Fitting a nanobody to a RimI-like enzyme

A site where nonpolar strand residues sit among glutamates and arginine poses a chemical problem: how can a binder cover the greasy patches without stranding polar groups that give up their water? The target here is a ribosomal protein S18 acetylase RimI-like enzyme from Actinomycetes. All structures and binding effects below are computed predictions, not measurements.

Target: MELQYVLDGETEFMLLEPGERESDLEPLKVRLAACVEGRDLSYLVVALDGPAAVGYVEVSVLPYARARRTGHVVAGVRAGYGGRGLGEALMREAVREAQARGMRRLELTVMEHNRRALALYLKCGFQVEGLRRAALEVQGHRIDQYYMGLLLD

Starting nanobody: QVQLVESGGGLVQAGGSLRLSCAASGRTEDLIVSGWFRQAPGKEREIVGAINLVIDITYYADSVRGRVTISRDYAQNTVYLQMNSLKPEDTAVYYCAARYMPFGELNVDEDLFKYWGQGTQVTVSS

Co-folded model of the target and the binder:
């Protein structure tokens, strides 16, 4: 079955470095893309810089009724676009959409040493719920992961 | 809503190199994952490699590791597969594929790819 995604909203975001002014910059487009077929509740918030996607937050929802109020978050920001509030803006949009859909929880994993991502998720209200010891092996090194959750009203 | 067209296939001697291109058109700017697959005669289609177009994480199958590289050109909405040190075993129809959803950082499950090209033949002679 092919999933079809429809553009479901678009906003603008000014990507500022410390000391920059909005008048000096072109805004990024921020789009919400959601599946309109069946009961797939998954969605994507994506930031575009002209022809290119430069950041995203994906919320995946399991198809089962008992799991449909929990979303699994994956986020990515292109190198060079970090540290400027883009990740937080994308996450805030993703959280707003989850609340509008009546979701009760978002959750994610993050590598233990990824301090920027950890700081972002804590700032967005996620809490550490556990440490997954040696959860990954990357180039022969075992990597721990935090499991984090955000409860929604 | 996305069309993919492969090009650059053809006949090449063993040990040679070839660059395949995948030109995308339609709603292309928010594609997140692109990949290359191949199908040799009498075999199932298999992953060659994939890229997360936002964070530039790549995956390459063991059978081609060290011999292929995926790259991209934002201005032309094109993803490339550079293949070096080609072997007769690399003879196959090569397909590009793409999707909007990342499904993790880079999930290479064939069933997750929504858009596919028609394929381009690569033939590596002895």
């Amino acid at each position: 079955m092919e999933l079809q995604y429809v553009l479901d909203g678009e906003t603008e975001f000014m990507l500022l470095e410390p000391g920059e002014r909005e008048s000096d910059l072109e805004p990024l487009k921020v789009r919400l893309a959601a599946c309109v077929e069946g009961r797939d509740l998954s969605y994507l918030v994506v930031a575009l810089d002209g022809p290119a996607a430069v950041g995203y937050v994906e919320v995946s929802v399991l198809p089962y009724a008992r799991a449909r109020r929990t979303g699994h978050v994956v986020a990515g920001v292109r190198a060079g676009y970090g540290g400027r509030g883009l990740g937080e803006a994308l996450m805030r949009e993703a959280v707003r959409e989850a609340q509008a859909r009546g979701m009760r929880r978002l959750e994610l994993t993050v590598m233990e040493h990824n301090r920027r991502a950890l700081a972002l998720y804590l700032k967005c209200g996620f809490q550490v719920e556990g440490l997954r010891r040696a959860a990954l092996e990357v180039q022969g090194h075992r990597i721990d992961q935090y499991y984090m959750g955000l409860l929604l009203d | 809503q996305v069309q993919l067209v492969e090009s650059g296939g053809g006949l090449v001697q063993a040990g040679g190199s070839l660059r395949l291109s995948c030109a995308a058109s339609g709603r292309t700017e928010d594609l997140i994952v692109s990949g290359w697959f191949r199908q040799a005669p009498g075999k199932e289609r298999e992953i060659v490699g994939a890229i997360n177009l936002v964070i530039d994480i790549t995956y390459y199958a063991d059978s081609v590791r060290g011999r292929v590289t995926i790259s991209r050109d934002y201005a032309q909405n094109t993803v490339y597969l550079q293949m070096n040190s080609l072997k007769p075993e690399d003879t196959a129809v090569y397909y590009c594929a793409a999707r909007y959803m990342p499904f993790g950082e880079l999930n290479v499950d064939e069933d997750l790819f929504k858009y596919w090209g028609q394929g381009t033949q690569v033939t590596v002679s002895s």

Numbering is sequential along each chain, not by antibody convention. Substitutions are always in the binder, and each candidate is compared with the parent sequence, the best design so far.

1. Problem: CDR1 Asp30 grazes target Arg31, Val46, Leu48 and Ala53, while CDR3 Met101 rests on target Tyr5, Leu44 and Glu58. What do p.Asp30Phe and p.Met101Phe do? Solution: The candidate comes out ahead in the prediction and becomes the parent sequence. Phe30 covers target Tyr5, Leu7, Val46 and Leu48; Phe101 covers target Ser42, Tyr43, Leu44 and Glu58. Rings probably suit these partly nonpolar patches, though neither earns separate credit.

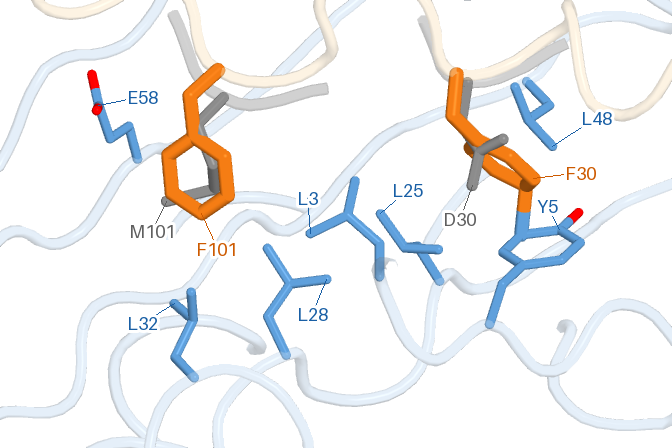
p.Asp30Phe and p.Met101Phe, old side chains gray and new ones orange, with target residues including Tyr5, Leu48 and Glu58 in blue. Throughout, dashed lines are the polar contacts of just the one model drawn; a bond that most other predictions lack is treated as absent in the text.

2. Problem: In CDR3, Tyr100 touches target Leu3, and Phe101 covers target Ser42 to Leu44 and Glu58. How do p.Tyr100Arg and p.Phe101Tyr fare? Solution: Predicted binding is weaker. Arg100 forms a salt bridge with target Glu37, and Tyr101 hydrogen-bonds to target backbone, but binder Asp56 loses its bridge to target Arg78. The new polar bonds may not repay the cost of shedding water.

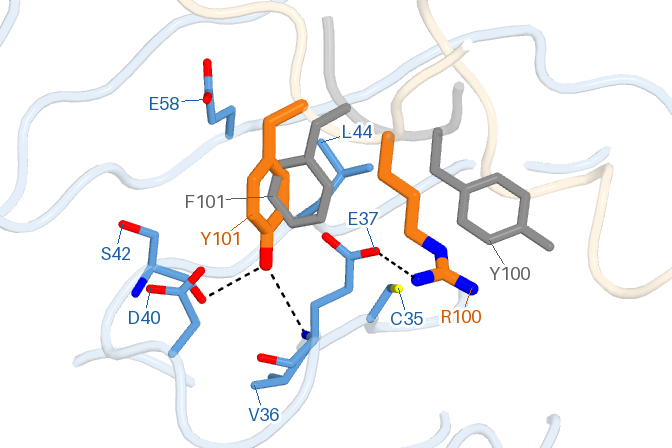
p.Tyr100Arg and p.Phe101Tyr near target Glu37, Ser42 and Leu44.

3. Problem: CDR2 Ile55 sits on target Gly76, and CDR3 Pro102 on target Tyr56 and Glu58. What follows from p.Ile55His and p.Pro102Ser? Solution: The pair is predicted to be tolerated, with no clear gain, so the parent stays. His55 only brushes the target, while Ser102 hydrogen-bonds to target Tyr56 and Glu58, perhaps offsetting lost packing.

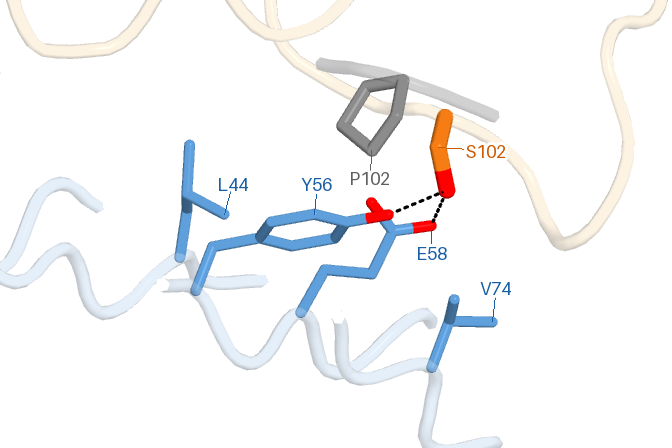
p.Pro102Ser beside target Tyr56 and Glu58.

4. Problem: CDR1 Glu29 touches target Leu48; CDR2 Val54 nestles among target Ala53, Val54, Tyr56 and Arg78. What about p.Glu29Asp with p.Val54Asp? Solution: This is expected to be a far weaker binder. No reliable pose emerges to explain why, though a carboxylate at binder position 54 would plausibly clash with its mostly nonpolar surroundings.

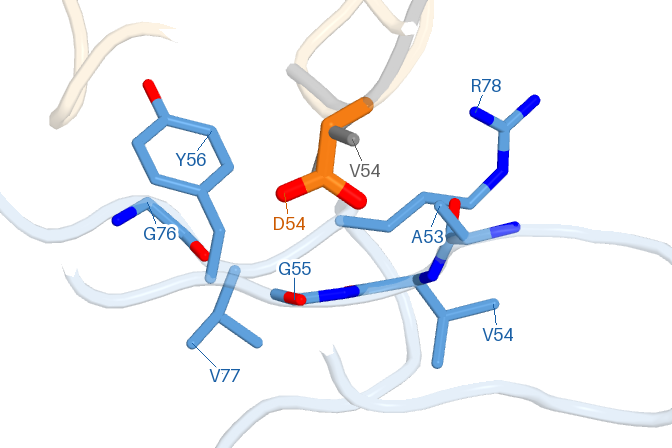
p.Val54Asp laid onto the parent pose, near target Ala53, Tyr56 and Arg78.

5. Problem: CDR2 Asp56 pairs with target Arg78, and Phe101 spans target Leu44 and its neighbors. How do p.Asp56Trp and p.Phe101Ile compare? Solution: The candidate falls far behind in the prediction. Trp56 leans on Arg78 without balancing its charge, and Ile101 reaches only target Glu58. Either loss could matter.

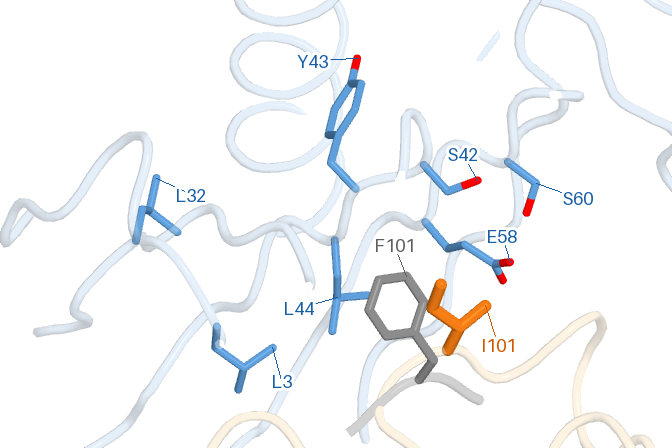
p.Phe101Ile near target Tyr43, Leu44 and Glu58.

6. Problem: Phe30 covers target Tyr5, Leu7, Val46 and Leu48; binder Val54 packs against target Arg78 and bonds to it through the backbone. What do p.Phe30Asp and p.Val54Ile bring? Solution: They are predicted to be very damaging. Asp30 gains polar bonds to target Tyr5 and Arg31 but abandons the aliphatic residues. Ile54 keeps its packing without the backbone bond, and binder Asp56 loses its bridge. Lost nonpolar coverage probably contributes.

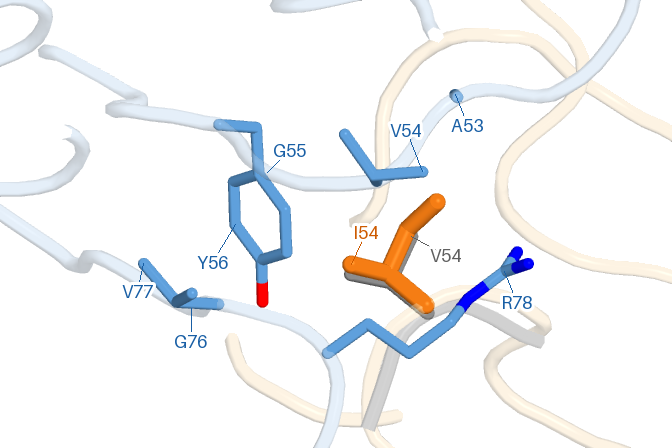
p.Val54Ile among target Ala53, Val54, Tyr56 and Arg78.

7. Problem: Glu29 contacts target Leu48, and Tyr100 contacts target Leu3. What happens with p.Glu29Tyr and p.Tyr100Arg? Solution: The candidate is predicted to bind more weakly. Tyr29 still touches Leu48, but Arg100 merely skims target Cys35, Glu37 and Leu44. This second setback with arginine suggests that position 100 prefers an uncharged side chain.

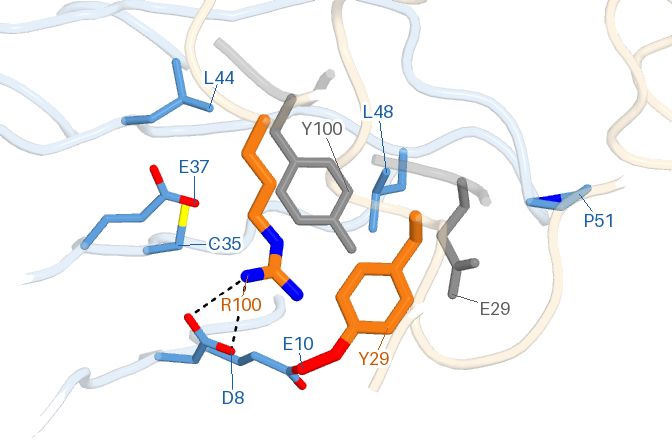
p.Glu29Tyr and p.Tyr100Arg with target Glu37, Leu44 and Leu48.

8. Problem: Binder Val54 and Ile55 lie against target residues including Tyr56, Gly76 and Arg78. How do p.Val54Ile and p.Ile55Thr fare? Solution: A weaker binder is expected. Thr55 keeps Gly76 and Ile54 adds target Val77, yet the backbone bond and the binder Asp56 bridge to Arg78 vanish again. The extra methylene may nudge the loop out of position.

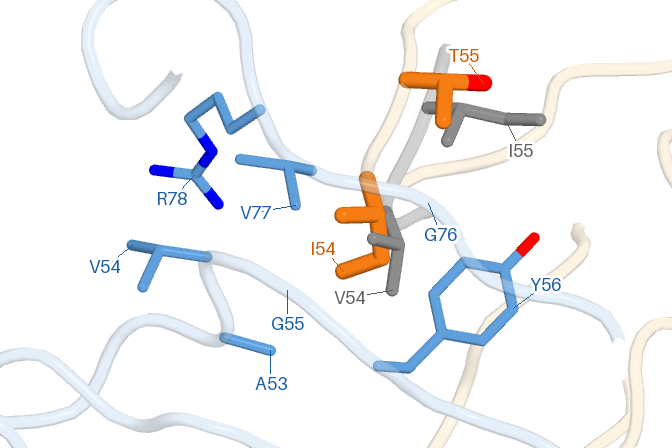
p.Val54Ile and p.Ile55Thr near target Gly76, Val77 and Arg78.

9. Problem: CDR2 Asn52 hydrogen-bonds to target Tyr56, which Pro102 also touches. What is the effect of p.Asn52Tyr and p.Pro102Leu? Solution: Predicted binding is much weaker, and the pose is too uncertain to assign contacts. Two enlarged side chains may crowd Tyr56.

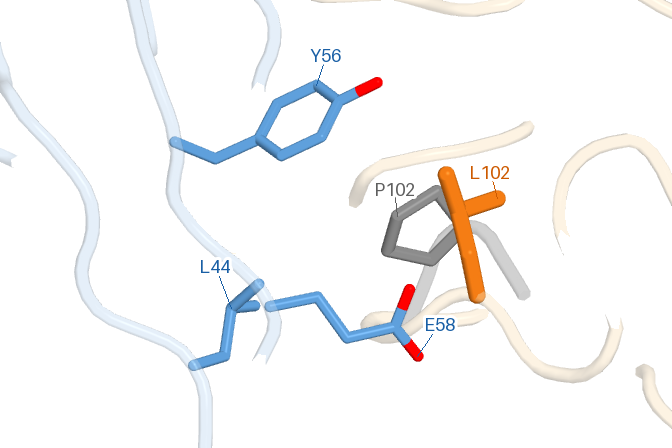
p.Pro102Leu laid onto the parent pose, beside target Tyr56 and Glu58.

10. Problem: The backbone of CDR2 Leu53 bonds to target Arg78, while Pro102 meets target Tyr56 and Glu58. What of p.Leu53Phe with p.Pro102Tyr? Solution: The prediction puts this far behind, without a dependable pose. Since serine is tolerated at 102, limited room there is a plausible, unproven explanation.

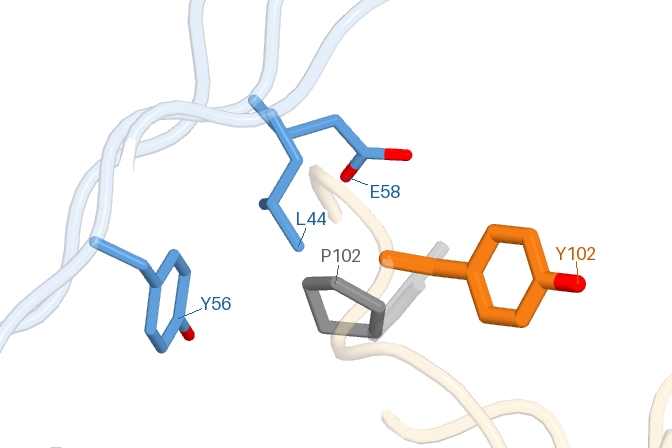
p.Pro102Tyr laid onto the parent pose, near target Leu44, Tyr56 and Glu58.

11. Problem: CDR1 Arg27 grazes target Tyr5, and Phe101 covers target Ser42 to Leu44 and Glu58. What do p.Arg27Tyr and p.Phe101Leu do? Solution: They are predicted to be damaging. Tyr27 finds no lasting partner, Leu101 retains only Glu58, and binder Asp56 loses its bridge. Like isoleucine, leucine seems unable to match the ring's reach.

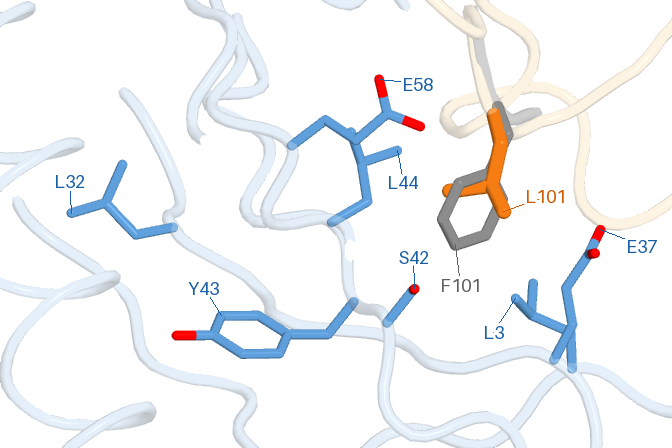
p.Phe101Leu near target Ser42, Leu44 and Glu58.

12. Problem: CDR1 Thr28 has no stable target contact; Tyr100 touches target Leu3. How do p.Thr28Ser and p.Tyr100Val compare? Solution: The candidate is predicted to bind more tightly and becomes the parent sequence. Ser28 remains unengaged, and Val100 keeps Leu3. Binder Glu29 gains a backbone bond to target Ala53, and binder Val54 reaches target Val77. A compact residue at 100 may let the loops settle, though its effect is not isolated.

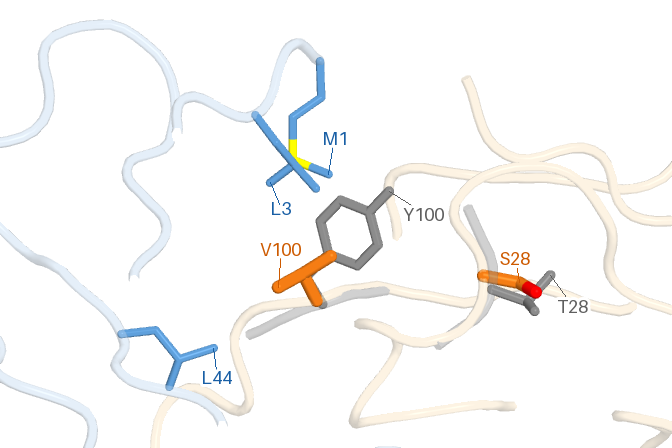
p.Thr28Ser and p.Tyr100Val with target Met1, Leu3 and Leu44.

13. Problem: In the current parent, CDR3 Phe103 and Gly104 both make backbone hydrogen bonds to target Glu58. What follows from p.Phe103Gly and p.Gly104Leu? Solution: The pair is predicted to be advantageous and is carried forward. Gly103 preserves its bond, which needs no side chain, while Leu104 trades its bond for packing on target Val74. Binder Val100 gains target Leu44, and Phe30 exchanges target Leu48 for Leu3 and Ala34. Moving the bulk one position along probably improves the nonpolar fit.

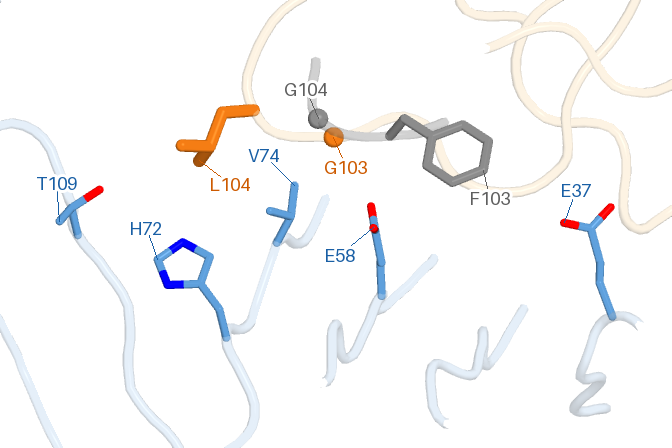
p.Phe103Gly and p.Gly104Leu near target Glu58 and Val74.

14. Problem: Phe30 now covers target Leu3, Tyr5, Ala33 to Cys35 and Val46; Asp56 pairs with target Arg78. What about p.Phe30Val and p.Asp56Tyr? Solution: A much weaker binder is expected. The pose shifts, Val30 holds no stable contact, and Tyr56 of the binder scarcely meets Arg78. Valine is probably too short for this patch, and tyrosine lacks the complementary charge.

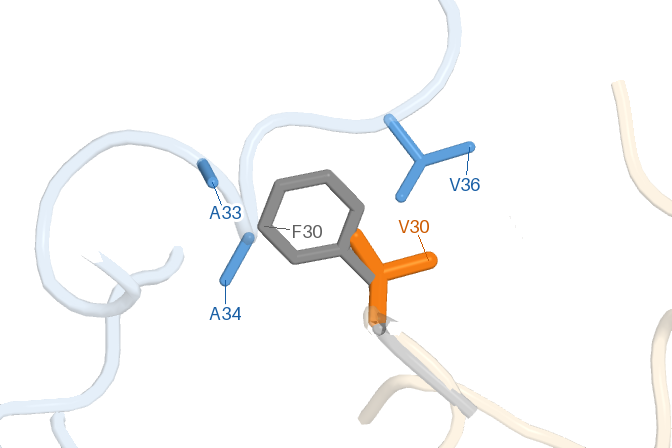
p.Phe30Val with the old binder laid onto the new pose, near target Ala33, Ala34 and Val36.

15. Problem: Phe101 contacts target Glu37, Ser42 to Leu44 and Glu58, and Gly103 bonds to Glu58. How do p.Phe101Tyr and p.Gly103Arg fare? Solution: They come out far behind in the prediction. In a shifted pose, Arg103 bridges target Asp40 and Glu58, and Tyr101 bonds to Asp40, but Leu44 is no longer under the ring and binder Phe30 loses some packing. The polar gains apparently cannot replace the earlier fit.

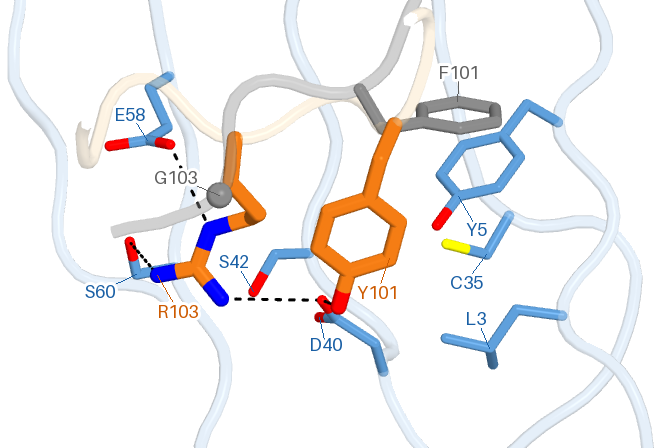
p.Phe101Tyr and p.Gly103Arg with the old binder laid onto the new pose, near target Asp40, Ser42 and Glu58.

16. Problem: Phe101 covers the patch around target Leu44, and CDR3 Tyr115 hydrogen-bonds to target Glu37. What do p.Phe101Pro and p.Tyr115Ser bring? Solution: Predicted binding weakens sharply. Pro101 keeps only target Glu37 and Glu58, Ser115 disengages, and binder Ile32 and Val100 lose Leu44. Both replacements seem too short to maintain the packing.

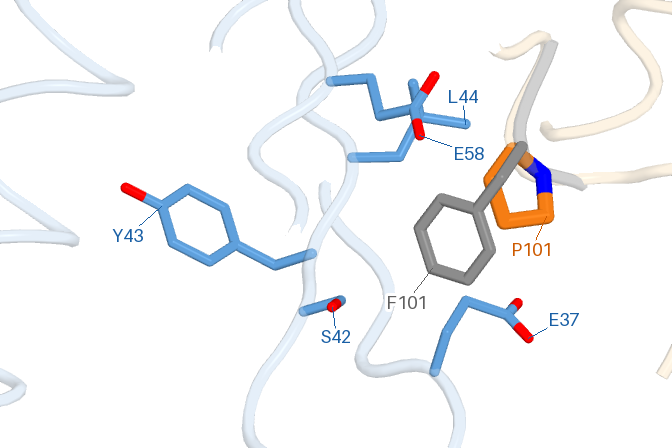
p.Phe101Pro near target Glu37, Leu44 and Glu58.

17. Problem: Leu53 brushes target Ala53 and Arg78, and Ile55 sits on target Gly76. What happens with p.Leu53Trp and p.Ile55Trp? Solution: The candidate comes out behind in the prediction. Trp53 makes a backbone bond to Arg78 and Trp55 adds target Tyr56, but binder Phe30 loses target Leu3, Ala34 and Cys35. Bulk in CDR2 may disturb the seating of CDR1.

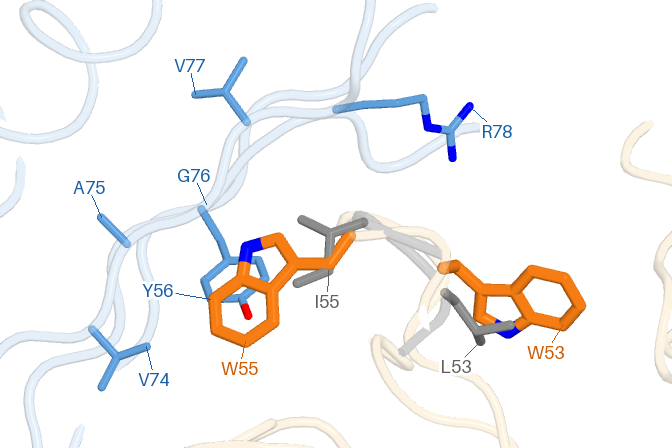
p.Leu53Trp and p.Ile55Trp near target Tyr56, Gly76 and Arg78.

18. Problem: Phe101 packs around target Leu44, while Gly103 bonds to target Glu58. How do p.Phe101Met and p.Gly103Phe compare? Solution: The candidate is predicted to bind far more weakly, with no trustworthy pose to explain it. Both residues occur in the starting nanobody, so context seems to matter; Phe103 might now crowd binder Leu104.

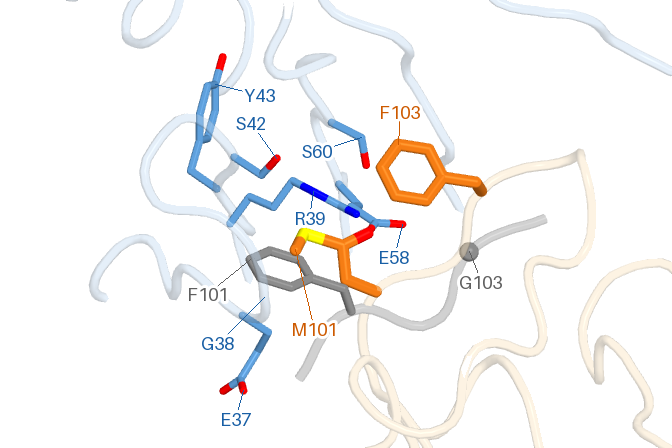
p.Phe101Met and p.Gly103Phe with target Ser42, Tyr43 and Glu58.

The best design is candidate 13, carrying p.Thr28Ser, p.Asp30Phe, p.Tyr100Val, p.Met101Phe, p.Phe103Gly and p.Gly104Leu. It comes out far ahead of the start in the prediction, with a confidently modelled interface.

Final nanobody: QVQLVESGGGLVQAGGSLRLSCAASGRSEFLIVSGWFRQAPGKEREIVGAINLVIDITYYADSVRGRVTISRDYAQNTVYLQMNSLKPEDTAVYYCAARVFPGLELNVDEDLFKYWGQGTQVTVSS

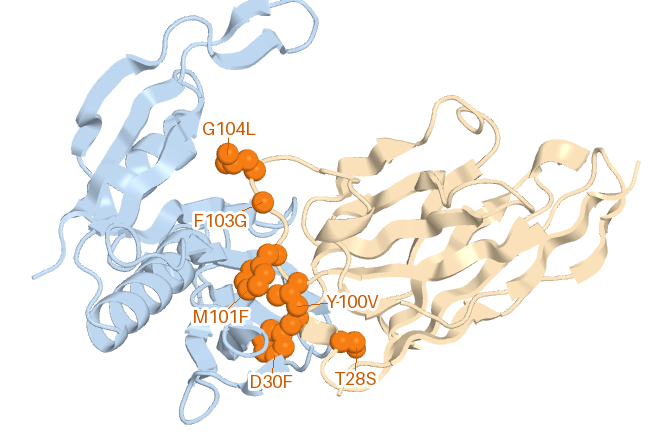
The final complex, target pale blue and binder pale orange, with side chains that differ from the start as orange spheres.

Because substitutions come in pairs, preferences at single positions remain inferences. The predictions favor phenylalanine at binder position 30, over target Leu3, Tyr5, Ala33 to Cys35 and Val46, and at 101, over target Tyr43 and Leu44. In CDR3 they also favor compact, nonpolar valine at 100, small proline or serine at 102, and glycine at 103, bonded to target Glu58, followed by leucine against target Val74. Binder Tyr115 adds a hydrogen bond to target Glu37. In CDR2, they favor keeping Asn52 bonded to target Tyr56, valine at 54, and Asp56 paired with target Arg78.

The predictions disfavor arginine at binder positions 100 and 103, bulk at 102, large aromatics across CDR2, and replacing either Phe30 or Phe101. In these models, new salt bridges do not make up for a disturbed nonpolar fit.